The target is an AMP-binding enzyme from Providencia vermicola.

Target sequence: MESLLIDHPSIKDVSVVGIPDYLLGEKIKAYIITFSEEILTLQQIRKYLLDKSVVWHKLPDQIEVVSSFEYTLVGKINKKAIR

Starting antibody Fv, with VH and VL each numbered sequentially: VH: EVKLEESGGGLVQPGGSMKLSCAASGFERKKTFSDWVRQSPEKGLEWVAEIASDSSNFAIHYAESVKGRFTVSRDDSKSSVYLQMNSLRAEDTGIYYCSGYDLPYWGQGTLVTVSA VL: QVVLTQSPGIMSASPGEKVTITCSASSSLLEDYWFQQKPGTSPKLWIYSVDKLASGVPARFRGSGSGTSYSLTISRMEAEDAATYYCQQVLGRLTTFGGGTKLEIK

Co-folded model of the target and the binder:
């Protein structure tokens, strides 16, 4: 999923994580850094992924546009800190 | 800044045809979706059609009420999107807006009147 | 097909009154969006992702809701808030709008 999202014209960087959900056990959330201040919405991202043949249950349920990610000591994005 | 400008509206008889245009400028990033939405006093806002960019393989979707009669297209070299409307009916009367990046950005609209 | 029902269809409010406009969905949504439209102009994105105000929207506006029930609230009505407000669903692949709520100033 992250590899498809990074190809989106508005996305500079992305981190996809699971988040707790009391109904489903886990929801999918994408944290996104954009190239511009233009609005990027969940609907735009889901439609983009659906047109790329991503199956329904793998789509993000939420997005959040952020300015930076927190990284681990090994240089990977710290997904636990984003959650 | 972002600008969308619709054109091509006017008066047409039932059963007639009309082509609308939408010219876009000022976008910092490549558009991913372009939409047509129409508005009438009776029905309010009604989504009509959508065309995606080449990054989404130009996927096209239509509202059921216009499927088979309307055709959306785009020409990225002209930064333009088009709506070909055939077999027009009185219920197609309304202001037609184009939008960019899905629905956050709208043009001023162009009036289509379908009347005998 | 998700059906959005807005309530009320038309309402009036005096300056300073709290206003609440509702949007009810036939299926549970992920988010809703709201558009404001004044006569002679195109709709403007007003609230997105349930509760995020679009640029330039006054802080007196709030969005809220979850599941099948969403609301736009104005804490204190001002004359410039008189407009028609539309909700939009975020769940299906296709876009649908509510029927609109016309808000008038008394």
């Amino acid at each position: 999923m992250e590899s498809l999202l990074i190809d989106h014209p508005s996305i500079k960087d992305v981190s996809v994580v699971g988040i707790p959900d009391y109904l489903l056990g886990e929801k999918i959330k994408a944290y996104i850094i954009t190239f511009s201040e233009e609005i990027l919405t969940l609907q735009q991202i889901r439609k983009y992924l659906l047109d790329k043949s991503v199956v329904w249950h793998k789509l993000p349920d939420q997005i959040e546009v952020v300015s930076s990610f927190e990284y681990t000591l090994v240089g990977k994005i710290n997904k636990k800190a984003i959650r | 800044e972002v600008k969308l400008e619709e054109s091509g509206g006017g008066l047409v008889q039932p059963g007639g045809s009309m082509k609308l245009s939408c010219a876009a400028s000022g976008f910092e990033r490549k558009k991913t979706f372009s939409d047509w939405v129409r508005q009438s006093p009776e029905k309010g806002l009604e989504w009509v059609a959508e065309i995606a960019s080449d990054s989404s393989n130009f996927a096209i979707h239509y509202a059921e009420s216009v499927k088979g009669r309307f055709t959306v297209s785009r020409d990225d070299s002209k930064s333009s999107v088009y709506l070909q409307m055939n077999s027009l009916r009185a219920e197609d009367t309304g202001i037609y807006y184009c939008s960019g990046y899905d629905l956050p950005y709208w043009g001023q609209g162009t009036l289509v009147t379908v009347s005998a | 097909q998700v059906v959005l029902t807005q309530s009320p269809g038309i309402m009036s409010a005096s300056p300073g009154e709290k206003v609440t406009i509702t949007c009810s969905a036939s299926s549970s949504l992920l988010e809703d969006y709201w558009f404001q439209q004044k006569p002679g102009t195109s709709p403007k994105l007003w609230i997105y992702s349930v509760d995020k105000l679009a640029s330039g929207v006054p802080a007196r506006f709030r969005g809220s809701g979850s599941g099948t029930s969403y609301s736009l609230t104005i804490s204190r009505m001002e004359a410039e808030d008189a407009a028609t407000y539309y909700c939009q669903q975020v769940l299906g692949r296709l876009t649908t709008f509510g029927g609109g709520t016309k808000l008038e100033i008394k």

All structures and outcomes here are computed predictions, untested by experiment.

Trial 1 applies VH F27P, VL Q88R and VL G92K to the starting design, our first reference. VH Phe27 has no steady contact, VL Gln88 hydrogen-bonds to target Gln43, and VL Gly92 grazes target Trp56. The variant ranks far worse and cannot be placed reliably on the target. Added positive charge or a distorted loop could be responsible.

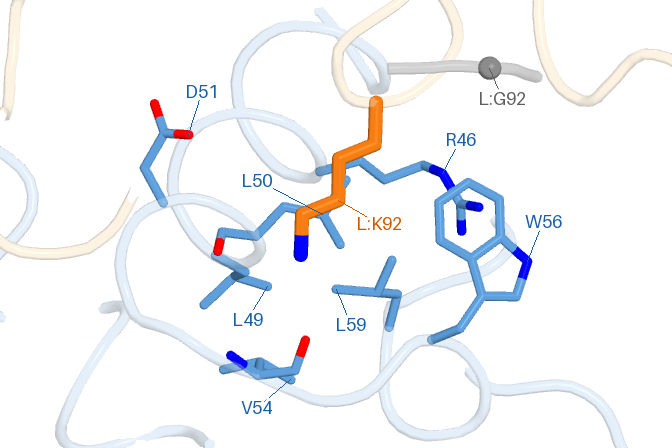
VL G92K, overlaid on the reference pose near target Leu50 and Trp56, with the old residue gray, the new orange and the target blue. Here and below, any dashes link polar atoms that lie close in one sampled model; some don't hold up in repeat predictions, and the text doesn't count them.

Trial 2 makes R29A, T32L and F33L in VH CDR-H1. Arg29 rests against target Ser10, Thr32 against target His8, and Phe33 against target Gln44, Lys47 and Tyr48. Predicted affinity decreases. None of the replacements keeps a steady contact, suggesting that the loop's packing matters.

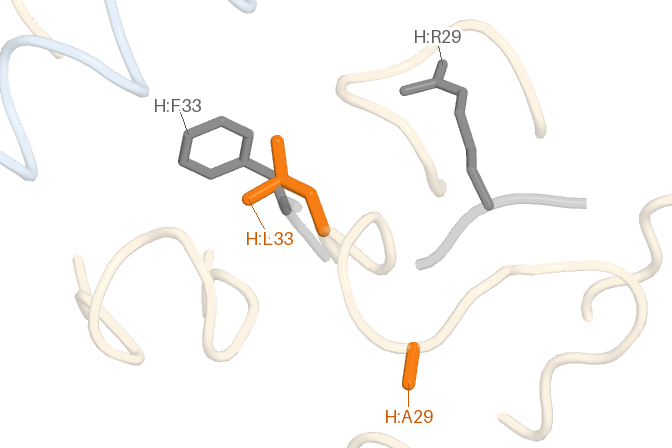
VH R29A and F33L, with the reference overlaid on the variant's pose.

Trial 3 is VH Y105F, removing the hydroxyl from a CDR-H3 tyrosine that brushes target Glu38. The variant underperforms in silico. Phenylalanine makes no steady contact, and although its neighbors gain some, VH Asp102 loses its salt bridge to target Lys47. The cost may therefore be indirect.

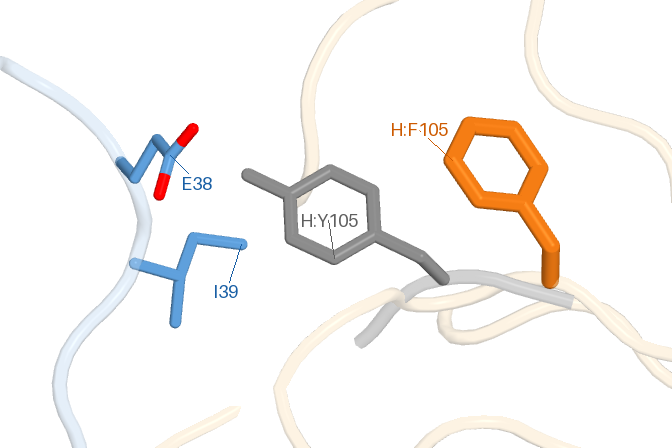
VH Y105F beside target Glu38 and Ile39.

Trial 4 combines VH K30R, VH F33Y and VL L30N. The original residues touch the target at Pro9, around Lys47, and at Leu42 and Arg46, respectively. The modelled interaction gets weaker. VH Tyr33 hydrogen-bonds to target Asp51 but leaves Gln44 and Tyr48, VH Arg30 disengages, and VL Asn30 retains only target Leu42. Lost packing plausibly outweighs the new bonding.

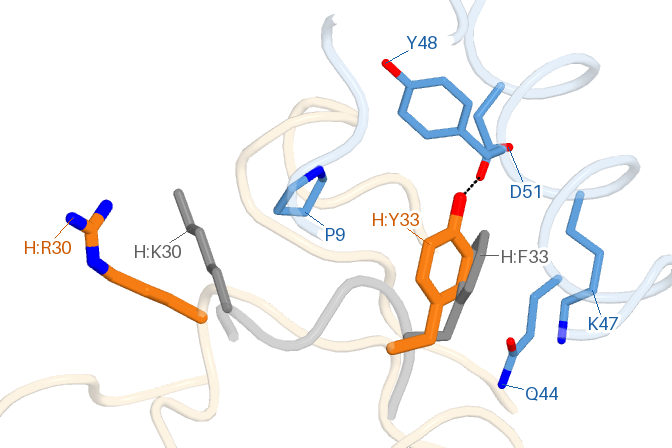
VH F33Y and K30R with target Pro9, Lys47, Tyr48 and Asp51.

Trial 5 joins the noncontacting position's VH F27P to VL V90R and R93E. In CDR-L3, Val90 lies against target Leu42 and Gln43, while Arg93 lies along target Lys47 and Leu50 and pairs with Asp51. Predicted affinity decreases sharply, and no dependable pose emerges. Glutamate could repel target Asp51, though this trial cannot single it out.

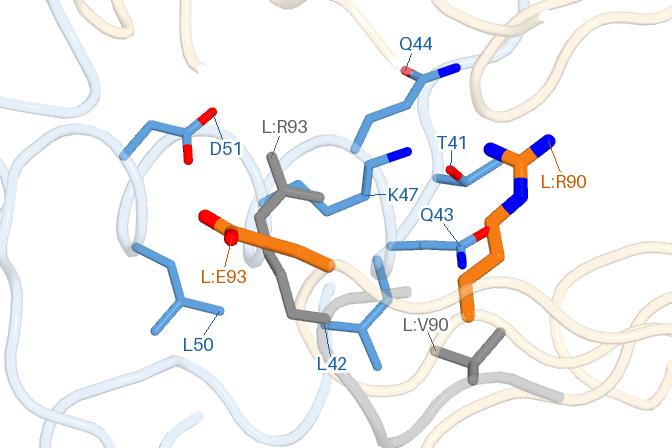
VL R93E and V90R, overlaid on the reference pose near target Gln43, Lys47 and Asp51.

Trial 6 tests VL L30F alone, at the CDR-L1 leucine touching target Leu42 and Arg46. It ranks far worse. The binding geometry becomes uncertain, perhaps because a rigid ring fits poorly where the smaller leucine sat.

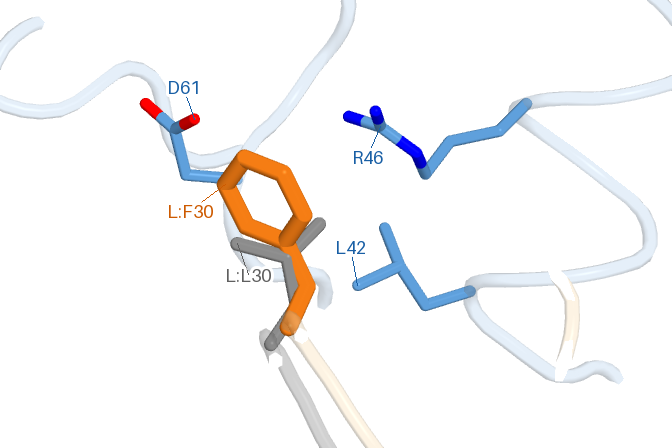
VL L30F with target Leu42, Arg46 and Asp61.

Trial 7 brings together VH R29F, VH K30E and VL L30N, changing the residues that meet target Ser10, Pro9, and Leu42 with Arg46. The modelled interaction gets much weaker. Without a trustworthy pose, we cannot separate the loss of two positive charges in VH from the loss of the VL leucine.

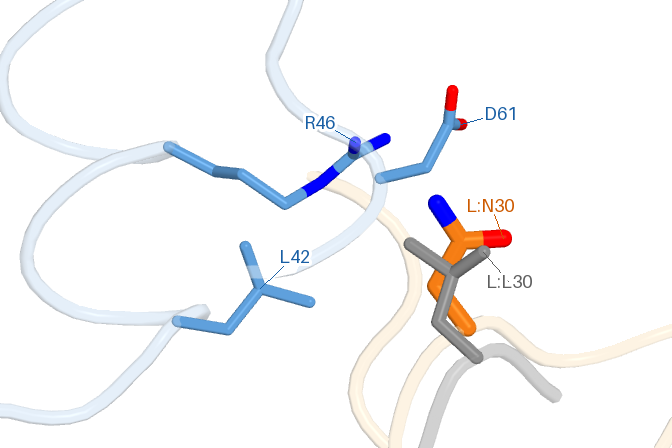
VL L30N near target Leu42, Arg46 and Asp61.

Trial 8 changes only the arginine against target Ser10, through VH R29Q. The variant underperforms badly in silico, with no settled placement. Arginine's reach or charge may matter, although its modest contact does not explain so large an effect.

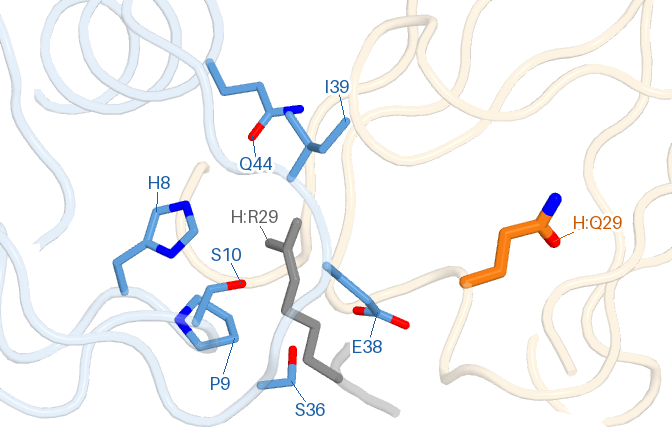
VH R29Q, overlaid on the reference pose near target Ser10 and Glu38.

Trial 9 introduces VH T32L, VL L30E and VL Y33T. The first two positions touch target His8 and the Leu42/Arg46 patch, while VL Tyr33 covers target Thr41 and Gln43 and bonds to the latter's backbone. The design ranks worse. VH Leu32 has no stable partner, VL Glu30 keeps only target Leu42, and VL Thr33 scarcely reaches target Gln43. Reduced packing may contribute, as may the loss of the VH Asp102 salt bridge.

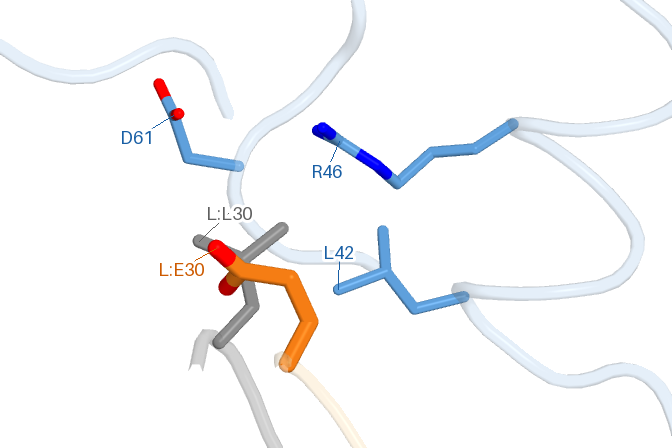
VL L30E beside target Leu42, Arg46 and Asp61.

Trial 10, VL R93G, removes the side chain that spans target Lys47 and Leu50 to pair with Asp51. Predicted affinity decreases steeply, and the model finds no convincing pose. Arginine's packing and salt bridge apparently outweigh any repulsion from target Lys47, though glycine may also loosen the loop.

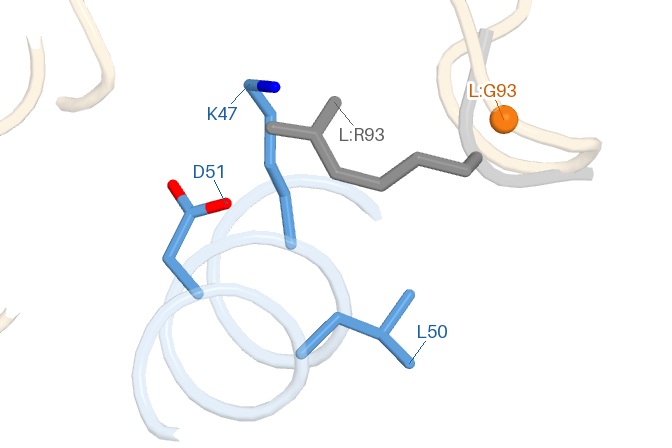
VL R93G with target Lys47, Leu50 and Asp51.

Trial 11 makes VH P104Q, at a CDR-H3 proline that only skims target Gln44. The variant ranks far better and becomes the reference. Glutamine settles against target Ile39 and hydrogen-bonds to its backbone, which proline, lacking a donor, cannot do. VH Asp102 also gains a bond to target Gln43, and VH Glu50 now packs against target Lys47. The benefit probably combines a new anchor with better seating of other residues.

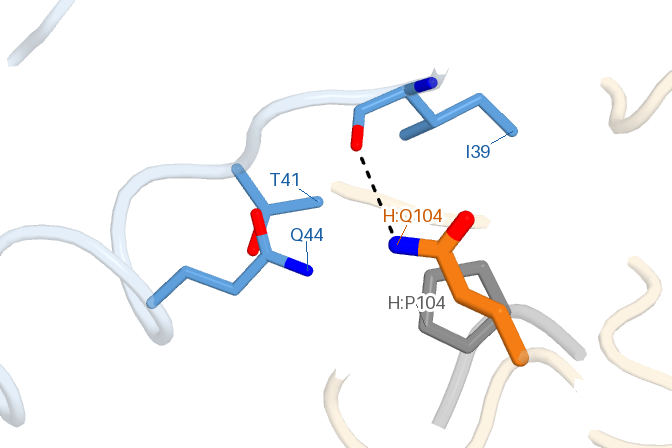
VH P104Q with target Ile39, Thr41 and Gln44.

Trial 12 tries VH S55Y in CDR-H2. In the new reference, this serine touches target Pro9 and bonds through its own backbone to target Lys52. Predicted affinity is essentially unchanged, so the mutation is not kept. Tyrosine preserves both contacts, consistent with a backbone bond that depends little on the side chain.

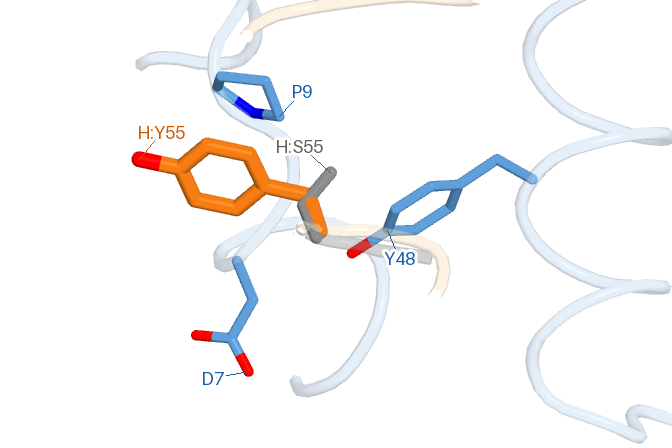
VH S55Y near target Asp7, Pro9 and Tyr48.

Trial 13, VL V90F, enlarges a valine now resting on target Gln43 and Lys47. It ranks about the same, and valine stays. The ring adds contacts with target Leu42 and Arg46, so there seems to be room here, but filling it brings no evident reward.

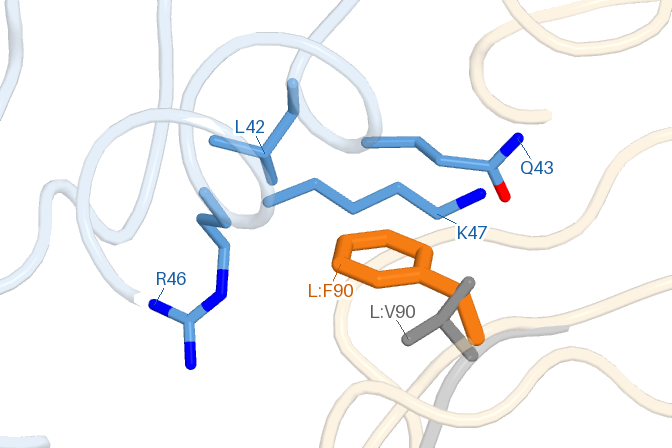
VL V90F among target Leu42, Gln43, Arg46 and Lys47.

Trial 14 makes VH T32Y, VL L29N and VL L91W, all at positions without steady target contacts in the reference. The variant performs comparably in silico and is set aside. VH Tyr32 brushes target Pro9, Ser10 and Glu38, VL Trp91 grazes target Trp56, and VL Asn29 stays unengaged. These positions appear peripheral.

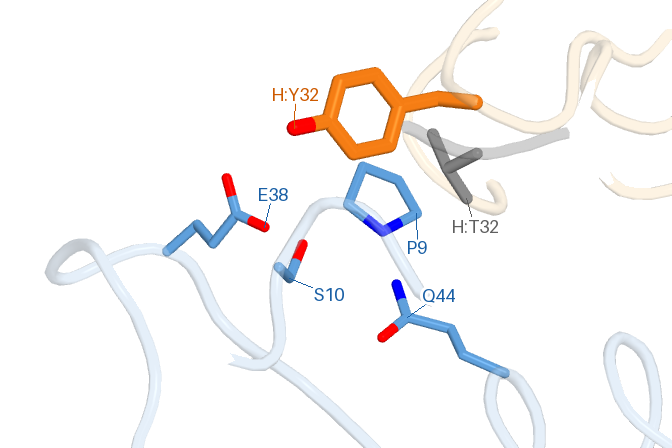
VH T32Y near target Pro9, Ser10 and Glu38.

Trial 15 combines VH F33Y, VH F58Y and VL E31D. VH Phe33 touches target Lys47 and Tyr48, VH Phe58 has no steady partner, and VL Glu31 touches target Leu42. The modelled interaction holds level, and the reference stands. VH Tyr33 bonds to target Asp51, VH Tyr58 remains free, and VL Asp31 makes only glancing contact. Bonds to target Gln43 are lost elsewhere, so gains and losses may cancel.

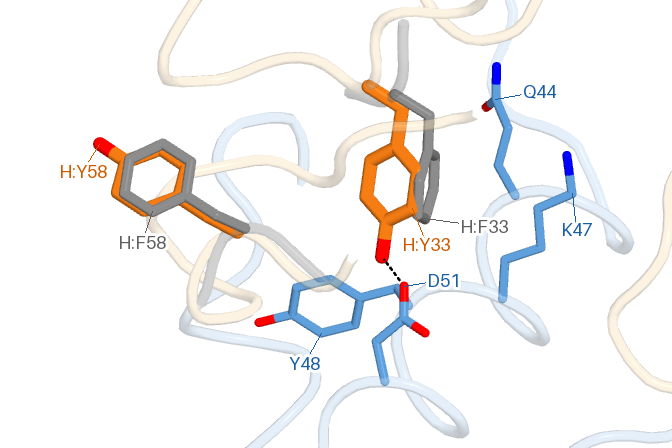
VH F33Y and F58Y with target Lys47, Tyr48 and Asp51.

Trial 16 applies VH S55G, VH Y101R and VL E31W. VH Tyr101 leans on target Glu38 and bonds through its backbone to target Gln44; VH Ser55 meets target Pro9 and Lys52, and VL Glu31 meets target Leu42. The variant underperforms by a wide margin in silico. Its pose is unresolved, leaving the cause open, though bulky tryptophan or a more positive surface could interfere.

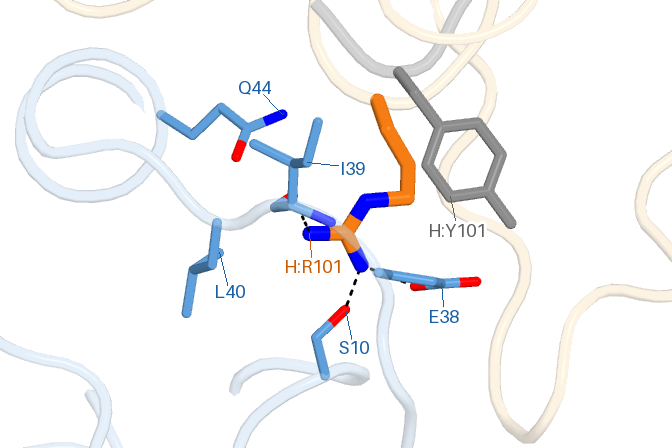
VH Y101R near target Glu38, Ile39 and Gln44.

Trial 17 applies VH Y101N, VL L29N and VL E31D. The tyrosine contacts target Glu38 and Gln44, the leucine has no steady partner, and the glutamate touches target Leu42. Predicted affinity increases, and all three mutations enter the reference. VH Asn101 hydrogen-bonds to target Gln44, while VL Asp31 nestles against target Leu42 and Gln43 and bonds to their backbones. A short carboxylate suits the exposed amide groups at the start of a helix. Yet both VL mutations appeared earlier in combinations that gave no gain, and VH Y101N is never tested alone, so the credit belongs to the set.

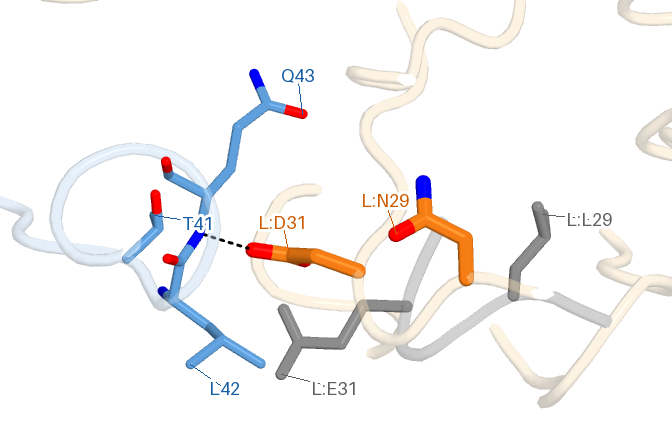
VL E31D and L29N with target Thr41, Leu42 and Gln43.

Trial 18 tests VH S56L, at a CDR-H2 serine in light contact with target Tyr48, Asp51 and Lys52. The ranking hardly moves, and serine is retained. Leucine packs against all three, but VH Phe33 loses contact with target Gln44, possibly offsetting the gain.

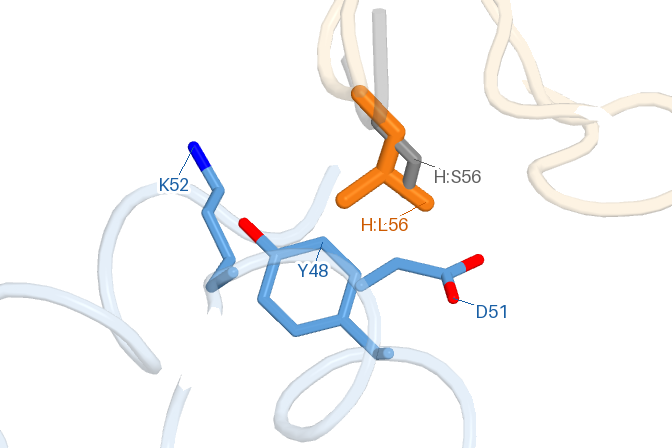
VH S56L beside target Tyr48, Asp51 and Lys52.

The best design overall comes from trial 17. It carries VH Y101N and P104Q with VL L29N and E31D, and ranks far better than the start.

Final sequence: VH: EVKLEESGGGLVQPGGSMKLSCAASGFERKKTFSDWVRQSPEKGLEWVAEIASDSSNFAIHYAESVKGRFTVSRDDSKSSVYLQMNSLRAEDTGIYYCSGNDLQYWGQGTLVTVSA VL: QVVLTQSPGIMSASPGEKVTITCSASSSNLDDYWFQQKPGTSPKLWIYSVDKLASGVPARFRGSGSGTSYSLTISRMEAEDAATYYCQQVLGRLTTFGGGTKLEIK

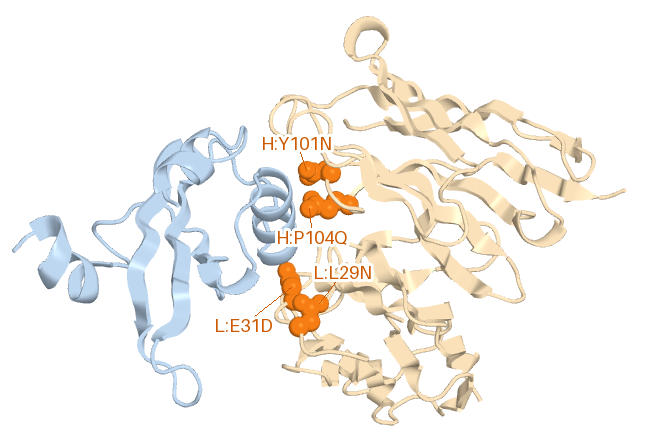
The final complex, with the target pale blue, the binder pale orange and the mutated side chains as orange spheres.

Against this target, the predictions favor polar side chains that hydrogen-bond along its stretch from Ile39 to Gln44. Glutamine at VH 104 has the clearest support; in the final model it rests on target Ile39 and bonds to Gln44. Asparagine at VH 101 and aspartate at VL 31 are favored as part of a set, while VL Tyr33 and Gln88 supply further bonds to target Thr41 and Gln43.

Farther along the target helix, the favored designs match charges, with VH Glu50 and Asp102 facing target Lys47 and VL Arg93 facing target Asp51. They also keep an aromatic ring at VH 33, leucine at VL 30 against target Leu42, and arginine at VH 29, which ends up against target Phe35.

The predictions argue against replacing either arginine, putting phenylalanine at VL 30, or removing the hydroxyl of VH Tyr105. Extra bulk at VH 55, VH 56 or VL 90 is tolerated, but brings no gain in predicted affinity.